Side-chain swaps in a nanobody against LC3C

The target was microtubule-associated proteins 1A/1B light chain 3C (LC3C).

Target sequence: MLPVTGNREPRAPFKQRKCFATRKREVVAVRSKFPSKLPVILERYPKEKVLPALDRTKFLVPQELTMGQFVTIIRNRMSLSSTQSFYLLVDGSRSLVSMSLTMAEVYTLNQDEDGFLYMTYASQEMFG

Starting nanobody, numbered sequentially along the chain: EVQLVESGGGLVQPGGSLTLSCAASGFTSDIAEMAWYRQAPGKKRELVAGINTGGGTLYMDSVKGRFTISRDNAKNSVYLQMNSLRAEDTAVYYCATITMRGWGIDIVWGQGTLVTVSS

The predicted pose of the binder on its target:
């Protein structure tokens, strides 16, 4: 068994921690309360070795926010230097999405059946 | 709540320059980014430029090299220097703050300032 870094165990993916009915109910509730916002799940790539784990996986984002702005916010949260690589994969898409796309555009094409938009971050290009 | 005051819009000739200013007041401690968006008639509001608290910037492709966003953290103010203006830059420009509290990210909008680029 490979040791994990420090004494922390990797957190189970959100879809394994909560059943579909619970996830869908959460989306319905959040979208009812905040109809202009989009619910996002952001998780660390399972094989990631360099970037830190975020202290949260759930984000509620405005429709006009761009992917580039979101990346900048997350990089700042992680205190990444300008030389550190950070890639954001949209799980519903098989290709890299443009940093100029808004969250509304990404959500429309890539939301999950449960209503969350799932994303994964890594320090390496997953397809390059 | 954050309140935004924009200024600096006006009429300018093609090739000219203009500086937009925006000051944030109220509860400003959760601001992660300040930005300028614009909306031309019949078009969706779009990001023009953004700047985070650490000074990192991003720009839409059509304005790179012509526009410069800058920030005065002491005044919670953001500026957009617009050079080599073109007719296609005509729009209402909105100052925006992006705040993060808990798991929520919010955009707070200014009232907008009109920039008209016309011969």
């Amino acid at each position: 068994m490979l040791p994990v870094t420090g004494n922390r165990e990797p957190r189970a993916p959100f879809k394994q921690r909560k059943c579909f009915a619970t996830r869908k109910r959460e989306v319905v509730a959040v979208r009812s309360k905040f109809p202009s916002k989009l619910p996002v799940i952001l998780e660390r790539y399972p094989k990631e070795k360099v970037l830190p784990a975020l202290d949260r996986t759930k984000f509620l984002v405005p429709q006009e926010l761009t992917m580039g702005q979101f990346v900048t916010i997350i990089r700042n949260r992680m205190s990444l230097s300008s030389t550190q690589s950070f890639y954001l994969l949209v799980d519903g898409s098989r290709s890299l999405v443009s940093m100029s796309l808004t969250m509304a555009e990404v959500y429309t094409l890539n939301q999950d059946e449960d209503g969350f938009l799932y994303m994964t971050y890594a320090s390496q290009e997953m397809f390059g | 709540e954050v309140q935004l005051v924009e200024s600096g819009g006006g009429l300018v000739q093609p090739g000219g320059s203009l500086t937009l200013s925006c000051a944030a007041s109220g509860f400003t401690s959760d601001i992660a980014e300040m930005a300028w968006y614009r909306q031309a008639p019949g078009k969706k509001r779009e990001l023009v430029a953004g700047i985070n608290t650490g000074g990192g910037t991003l720009y839409m492709d059509s304005v790179k090299g012509r526009f410069t966003i800058s920030r005065d953290n002491a005044k919670n103010s953001v500026y957009l220097q617009m050079n080599s203006l073109r007719a296609e830059d005509t729009a209402v420009y909105y100052c925006a703050t992006i705040t993060m509290r808990g798991w929520g990210i919010d955009i707070v909008w200014g009232q907008g300032t009109l920039v008209t680029v016309s011969s």

All structures and effects on binding described here were computed predictions, best read as plausible guesses rather than measurements.

The first design carried p.Ile98Tyr + p.Trp103Glu in the binder's CDR3. Ile98 had rested against target Leu65, while Trp103 had covered target Val30, Arg56, Lys58, Phe59 and Leu60. The result was a large predicted loss. Tyr98 added contacts with target Gln69 and Ile73, but binder Glu33, Asn52 and Leu58 lost their packing. Glu103 kept a backbone hydrogen bond to target Leu60 and packed only against Lys58. Either swap could have been responsible.

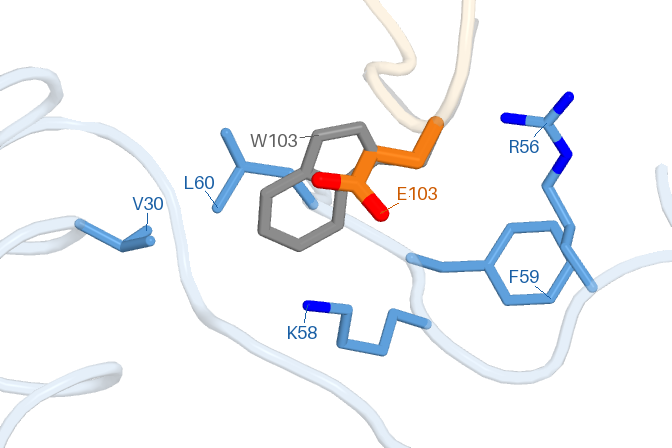
The p.Trp103Glu swap, with the old side chain in gray, the new one in orange, and target Val30, Arg56, Lys58, Phe59 and Leu60 in blue. Dashes in these pictures mark polar contacts in a single prediction; some don't hold up in repeat predictions, and the text doesn't count them.

Again from the starting sequence, p.Trp103Phe put a smaller ring in place of that broadly packed tryptophan. The design ranked about the same and was set aside. Phe103 retained only the packing and backbone bond with target Leu60, suggesting that much of the tryptophan's reach was dispensable.

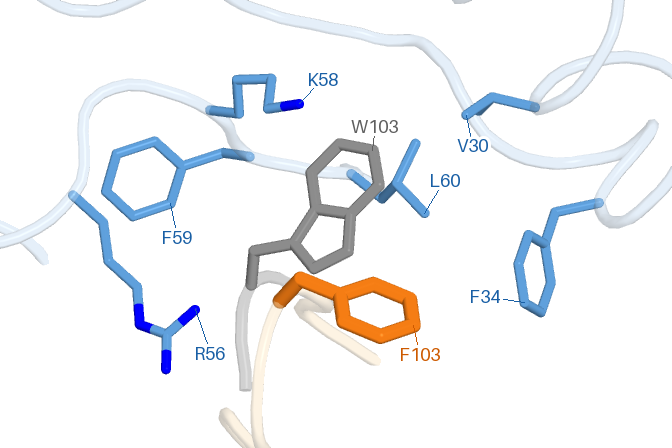
The p.Trp103Phe swap beside target Val30, Phe34, Arg56 and Lys58 to Leu60.

Next, p.Ile98Gly removed the binder side chain that lay against target Leu65. This design ranked far lower, and no reliable pose emerged for it. Glycine may have loosened the base of CDR3, although there were no dependable contacts to check that against.

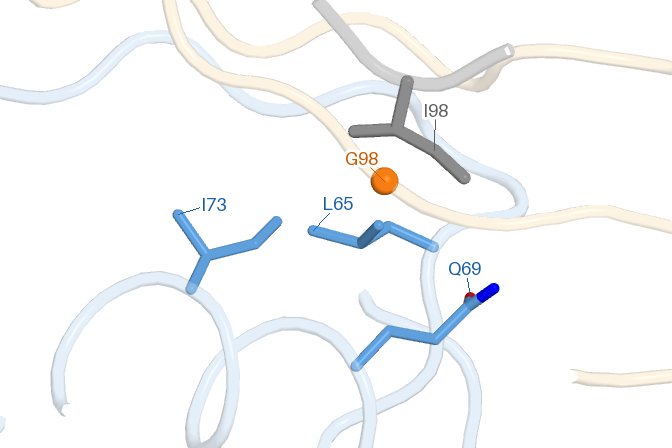
The p.Ile98Gly swap with target Leu65, Gln69 and Ile73.

The pair p.Ala32Tyr + p.Asn52Ser changed a CDR1 alanine that grazed target Ile73 and a CDR2 asparagine that leaned on target Thr72. It brought a predicted gain and became the working design. Tyr32 lay against Ile73 and Asn76 on the target helix, binder Ile98 also reached Ile73, and Ser52 kept little contact. Better cover of the hydrophobic Ile73 was a plausible cause, but neither swap was tested alone.

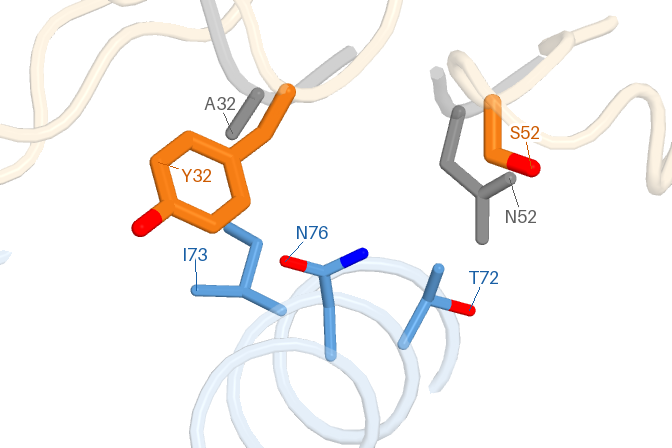
The p.Ala32Tyr + p.Asn52Ser swaps near target Thr72, Ile73 and Asn76.

On that background, p.Gly102Gln + p.Trp103Glu replaced a glycine that skimmed target Arg56 and Arg77, and the tryptophan lying along target Lys58 to Leu60. Predicted binding was essentially unchanged, and the pair was not kept. Gln102 made a backbone hydrogen bond to target Arg56, while Glu103 hardly met Leu60. Unless the glutamine compensated, the tryptophan contributed little, which cast suspicion on Tyr98 in the first design.

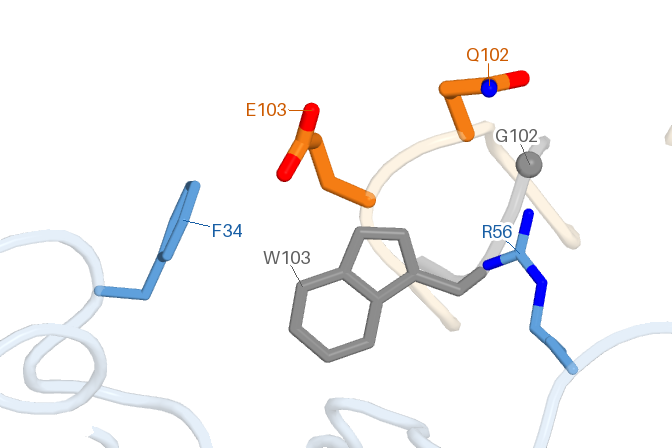
The p.Gly102Gln + p.Trp103Glu swaps near target Phe34 and Arg56, with the old binder laid onto the new pose.

Another design combined p.Met100Gln + p.Ile105Tyr. Met100 had touched target Phe59, Ile73 and Arg77, and Ile105 had sat in a hydrophobic pocket formed by target Val61, Pro62, Leu65, Phe70 and Ile73. It was a poorer predicted binder than the working design. Both new residues hydrogen-bonded to target Arg77, but Tyr105 packed only against Phe59 and Ile73, and binder Tyr32 lost its helix contacts. The added polar bonds apparently did not repay the lost packing.

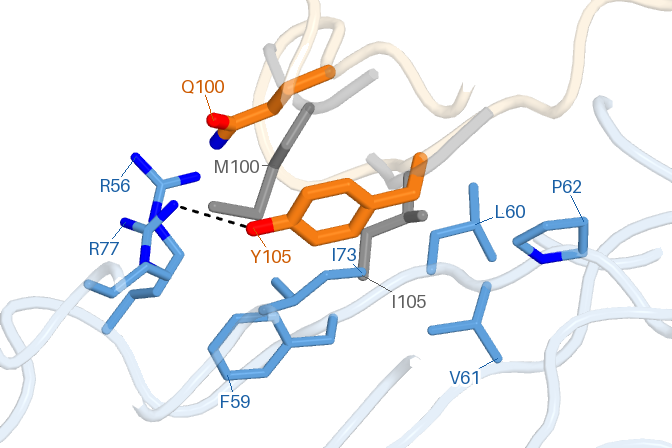
The p.Met100Gln + p.Ile105Tyr swaps among target Phe59 to Pro62, Ile73 and Arg77.

In CDR1, p.Glu33Met replaced a glutamate that hydrogen-bonded to target Gln69. The ranking held steady, and Glu33 stayed. Met33 lay against target Gln69 and Thr72, seemingly trading a polar bond for packing of similar worth.

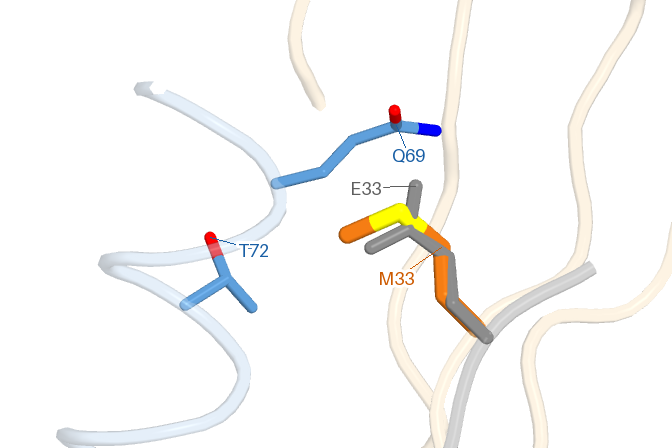
The p.Glu33Met swap beside target Gln69 and Thr72.

The swap p.Ile105Thr put a smaller, polar residue in place of the isoleucine in the target pocket. A large predicted loss followed. Thr105 preserved the backbone hydrogen bonds to target Lys37 and Leu60 but packed only against Pro62. Those bonds were evidently not enough without a nonpolar side chain reaching into the pocket.

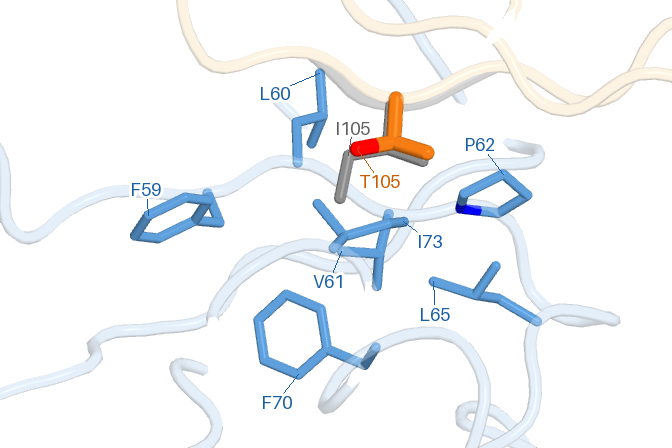
The p.Ile105Thr swap with target Phe59 to Pro62, Leu65, Phe70 and Ile73.

With p.Ile105Trp, the same pocket isoleucine gave way to a much larger residue. The design ranked far below the working design. Trp105 touched all the original pocket residues plus target Phe59 and Ile74, while binder Tyr32, Met100 and Trp103 had their contacts altered. The bulky ring probably strained the surrounding fit, so touching more of the target was no advantage.

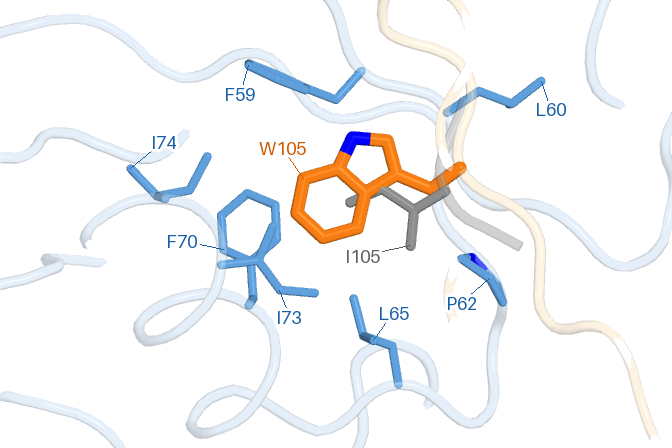
The p.Ile105Trp swap among target Phe59, Leu65, Phe70, Ile73 and Ile74.

The pair p.Leu58Val + p.Asp106Pro altered a CDR2 leucine that brushed target Gly68, Gln69 and Thr72, and a CDR3 aspartate that formed a salt bridge with target Lys37. This was a much poorer predicted binder. The nanobody took a different pose, with Pro106 against target Pro62 and Ile73 and Val58 making no consistent contact. Proline removes the charge and restricts the backbone, making it the likelier culprit, though it was not tested separately.

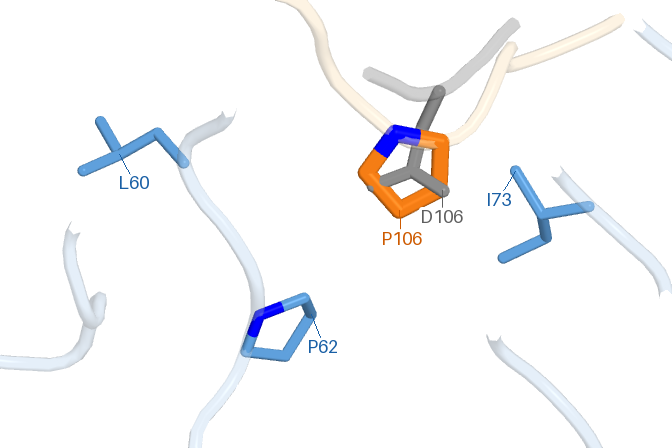
The p.Asp106Pro swap near target Leu60, Pro62 and Ile73, with the old binder laid onto the new pose.

Then p.Gly104Arg added a long side chain where glycine had only grazed target Leu60. The design ranked higher and became the working design. Arg104 packed against target Phe34, Lys37 and Leu60. No salt bridge appeared, so the benefit probably came from laying its side chain across a largely unused surface.

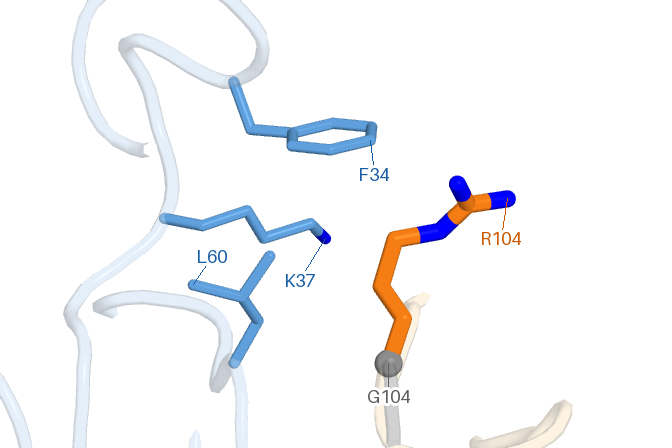
The p.Gly104Arg swap beside target Phe34, Lys37 and Leu60.

With Arg104 in place, p.Glu33Met again removed the glutamate that bonded to and rested on target Gln69. There was no clear predicted gain or loss, and the swap was dropped. Met33 once more met target Gln69 and Thr72, suggesting that this site accepted either chemistry.

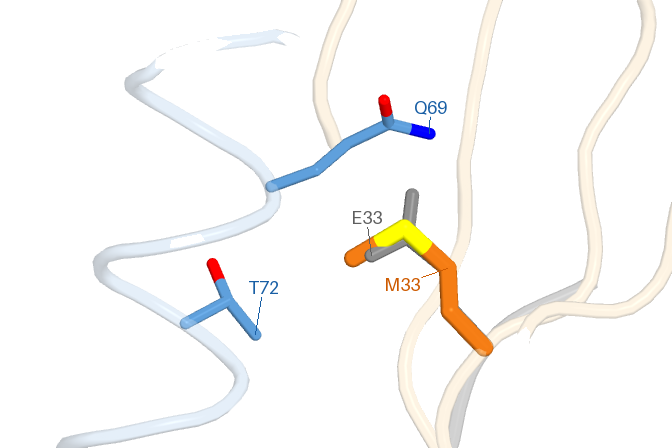
The p.Glu33Met swap with target Gln69 and Thr72.

The swap p.Ile107Ala shortened a CDR3 residue lying against target Pro62 and Glu64. The design ranked lower. Ala107 reached only Pro62, and binder Ile105 lost contact with target Leu65. Ile107 therefore seemed both to cover the target loop and to help seat its neighbor in the pocket.

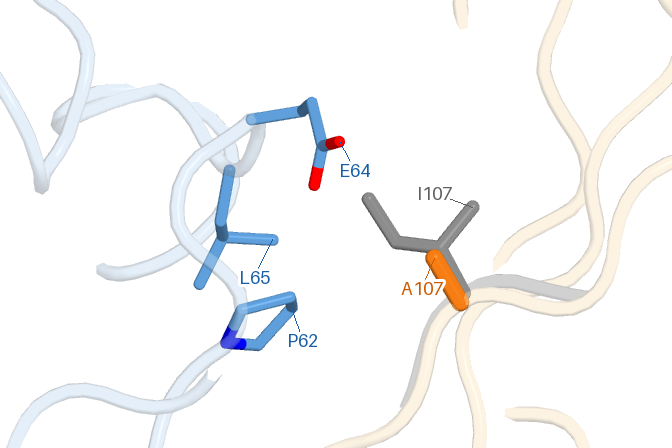
The p.Ile107Ala swap near target Pro62, Glu64 and Leu65.

In p.Trp103Glu + p.Ile105Leu, the tryptophan along target Lys58 to Leu60 and the pocket isoleucine changed together. The design ranked level with the working design and was not adopted. Glu103 formed a salt bridge with target Arg56. Leu105 touched less of the pocket but kept the backbone bonds and the packing against target Phe70 and Ile73. An aliphatic residue of the same size appeared acceptable, although the salt bridge could have hidden a cost.

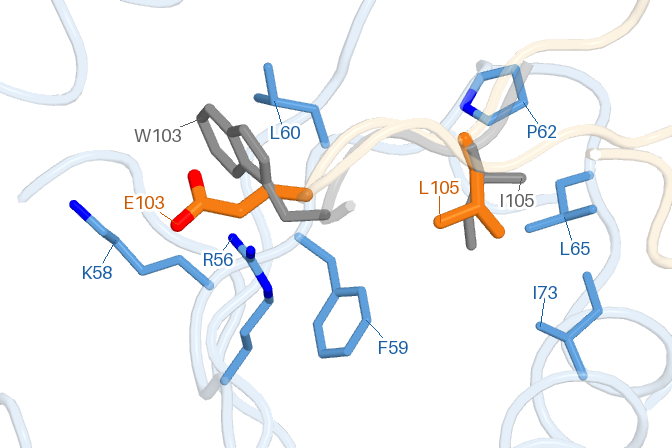
The p.Trp103Glu + p.Ile105Leu swaps among target Arg56, Lys58, Leu60, Leu65 and Ile73.

Back in CDR1, p.Tyr32Val replaced the ring that lay on target Ile73 and Asn76. This made a better predicted binder, which became the working design. Val32 kept only the Ile73 contact, so the contacts did not explain the gain. A compact hydrophobic residue may simply have fitted more easily beside the helix.

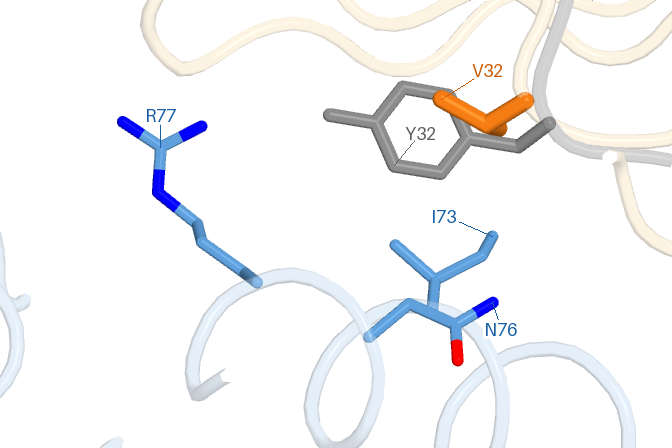
The p.Tyr32Val swap beside target Ile73, Asn76 and Arg77.

The swap p.Leu58Ile moved the branch point of a binder side chain resting on target Gln69. Predicted binding stayed about the same, and Leu58 was retained. Ile58 also reached target Gly68, a contact that apparently added little.

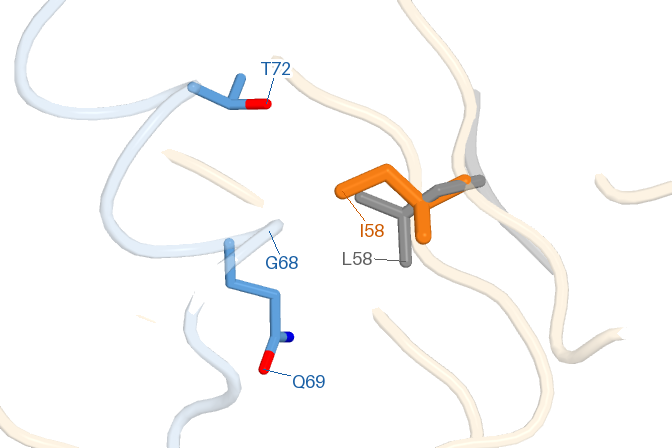
The p.Leu58Ile swap with target Gly68, Gln69 and Thr72.

The best design overall differed from the start by p.Ala32Val + p.Asn52Ser + p.Gly104Arg. It ranked far higher than the starting nanobody, and its interface was predicted with confidence.

Final sequence: EVQLVESGGGLVQPGGSLTLSCAASGFTSDIVEMAWYRQAPGKKRELVAGISTGGGTLYMDSVKGRFTISRDNAKNSVYLQMNSLRAEDTAVYYCATITMRGWRIDIVWGQGTLVTVSS

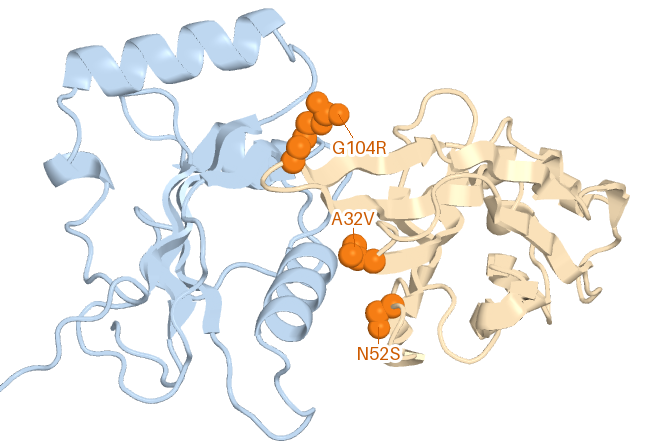
The whole final complex, with the target in pale blue, the binder in pale orange, and the side chains that differ from the start as orange spheres.

The predictions favored a binder whose CDR3 paired its backbone with target Leu60 and placed a medium-sized aliphatic side chain at position 105, against target Phe70 and Ile73. Isoleucine suited this pocket, and leucine was tolerated alongside another swap. Around it, the favored binder had Arg104 across target Phe34 and Leu60, Asp106 paired with target Lys37, Ile107 on target Pro62 and Glu64, Ile98 on target Leu65, and a compact Val32 on target Ile73. The binder's framework residues Tyr37, Leu47 and Trp109 met target Glu64, Thr66 and Gln69 but were never varied, while binder positions 33, 58 and 103 allowed some latitude. The predictions argued against a small polar or bulky aromatic residue at binder position 105, against trimming Ile98 or Ile107 and, less certainly, against tyrosine at 98 or proline at 106.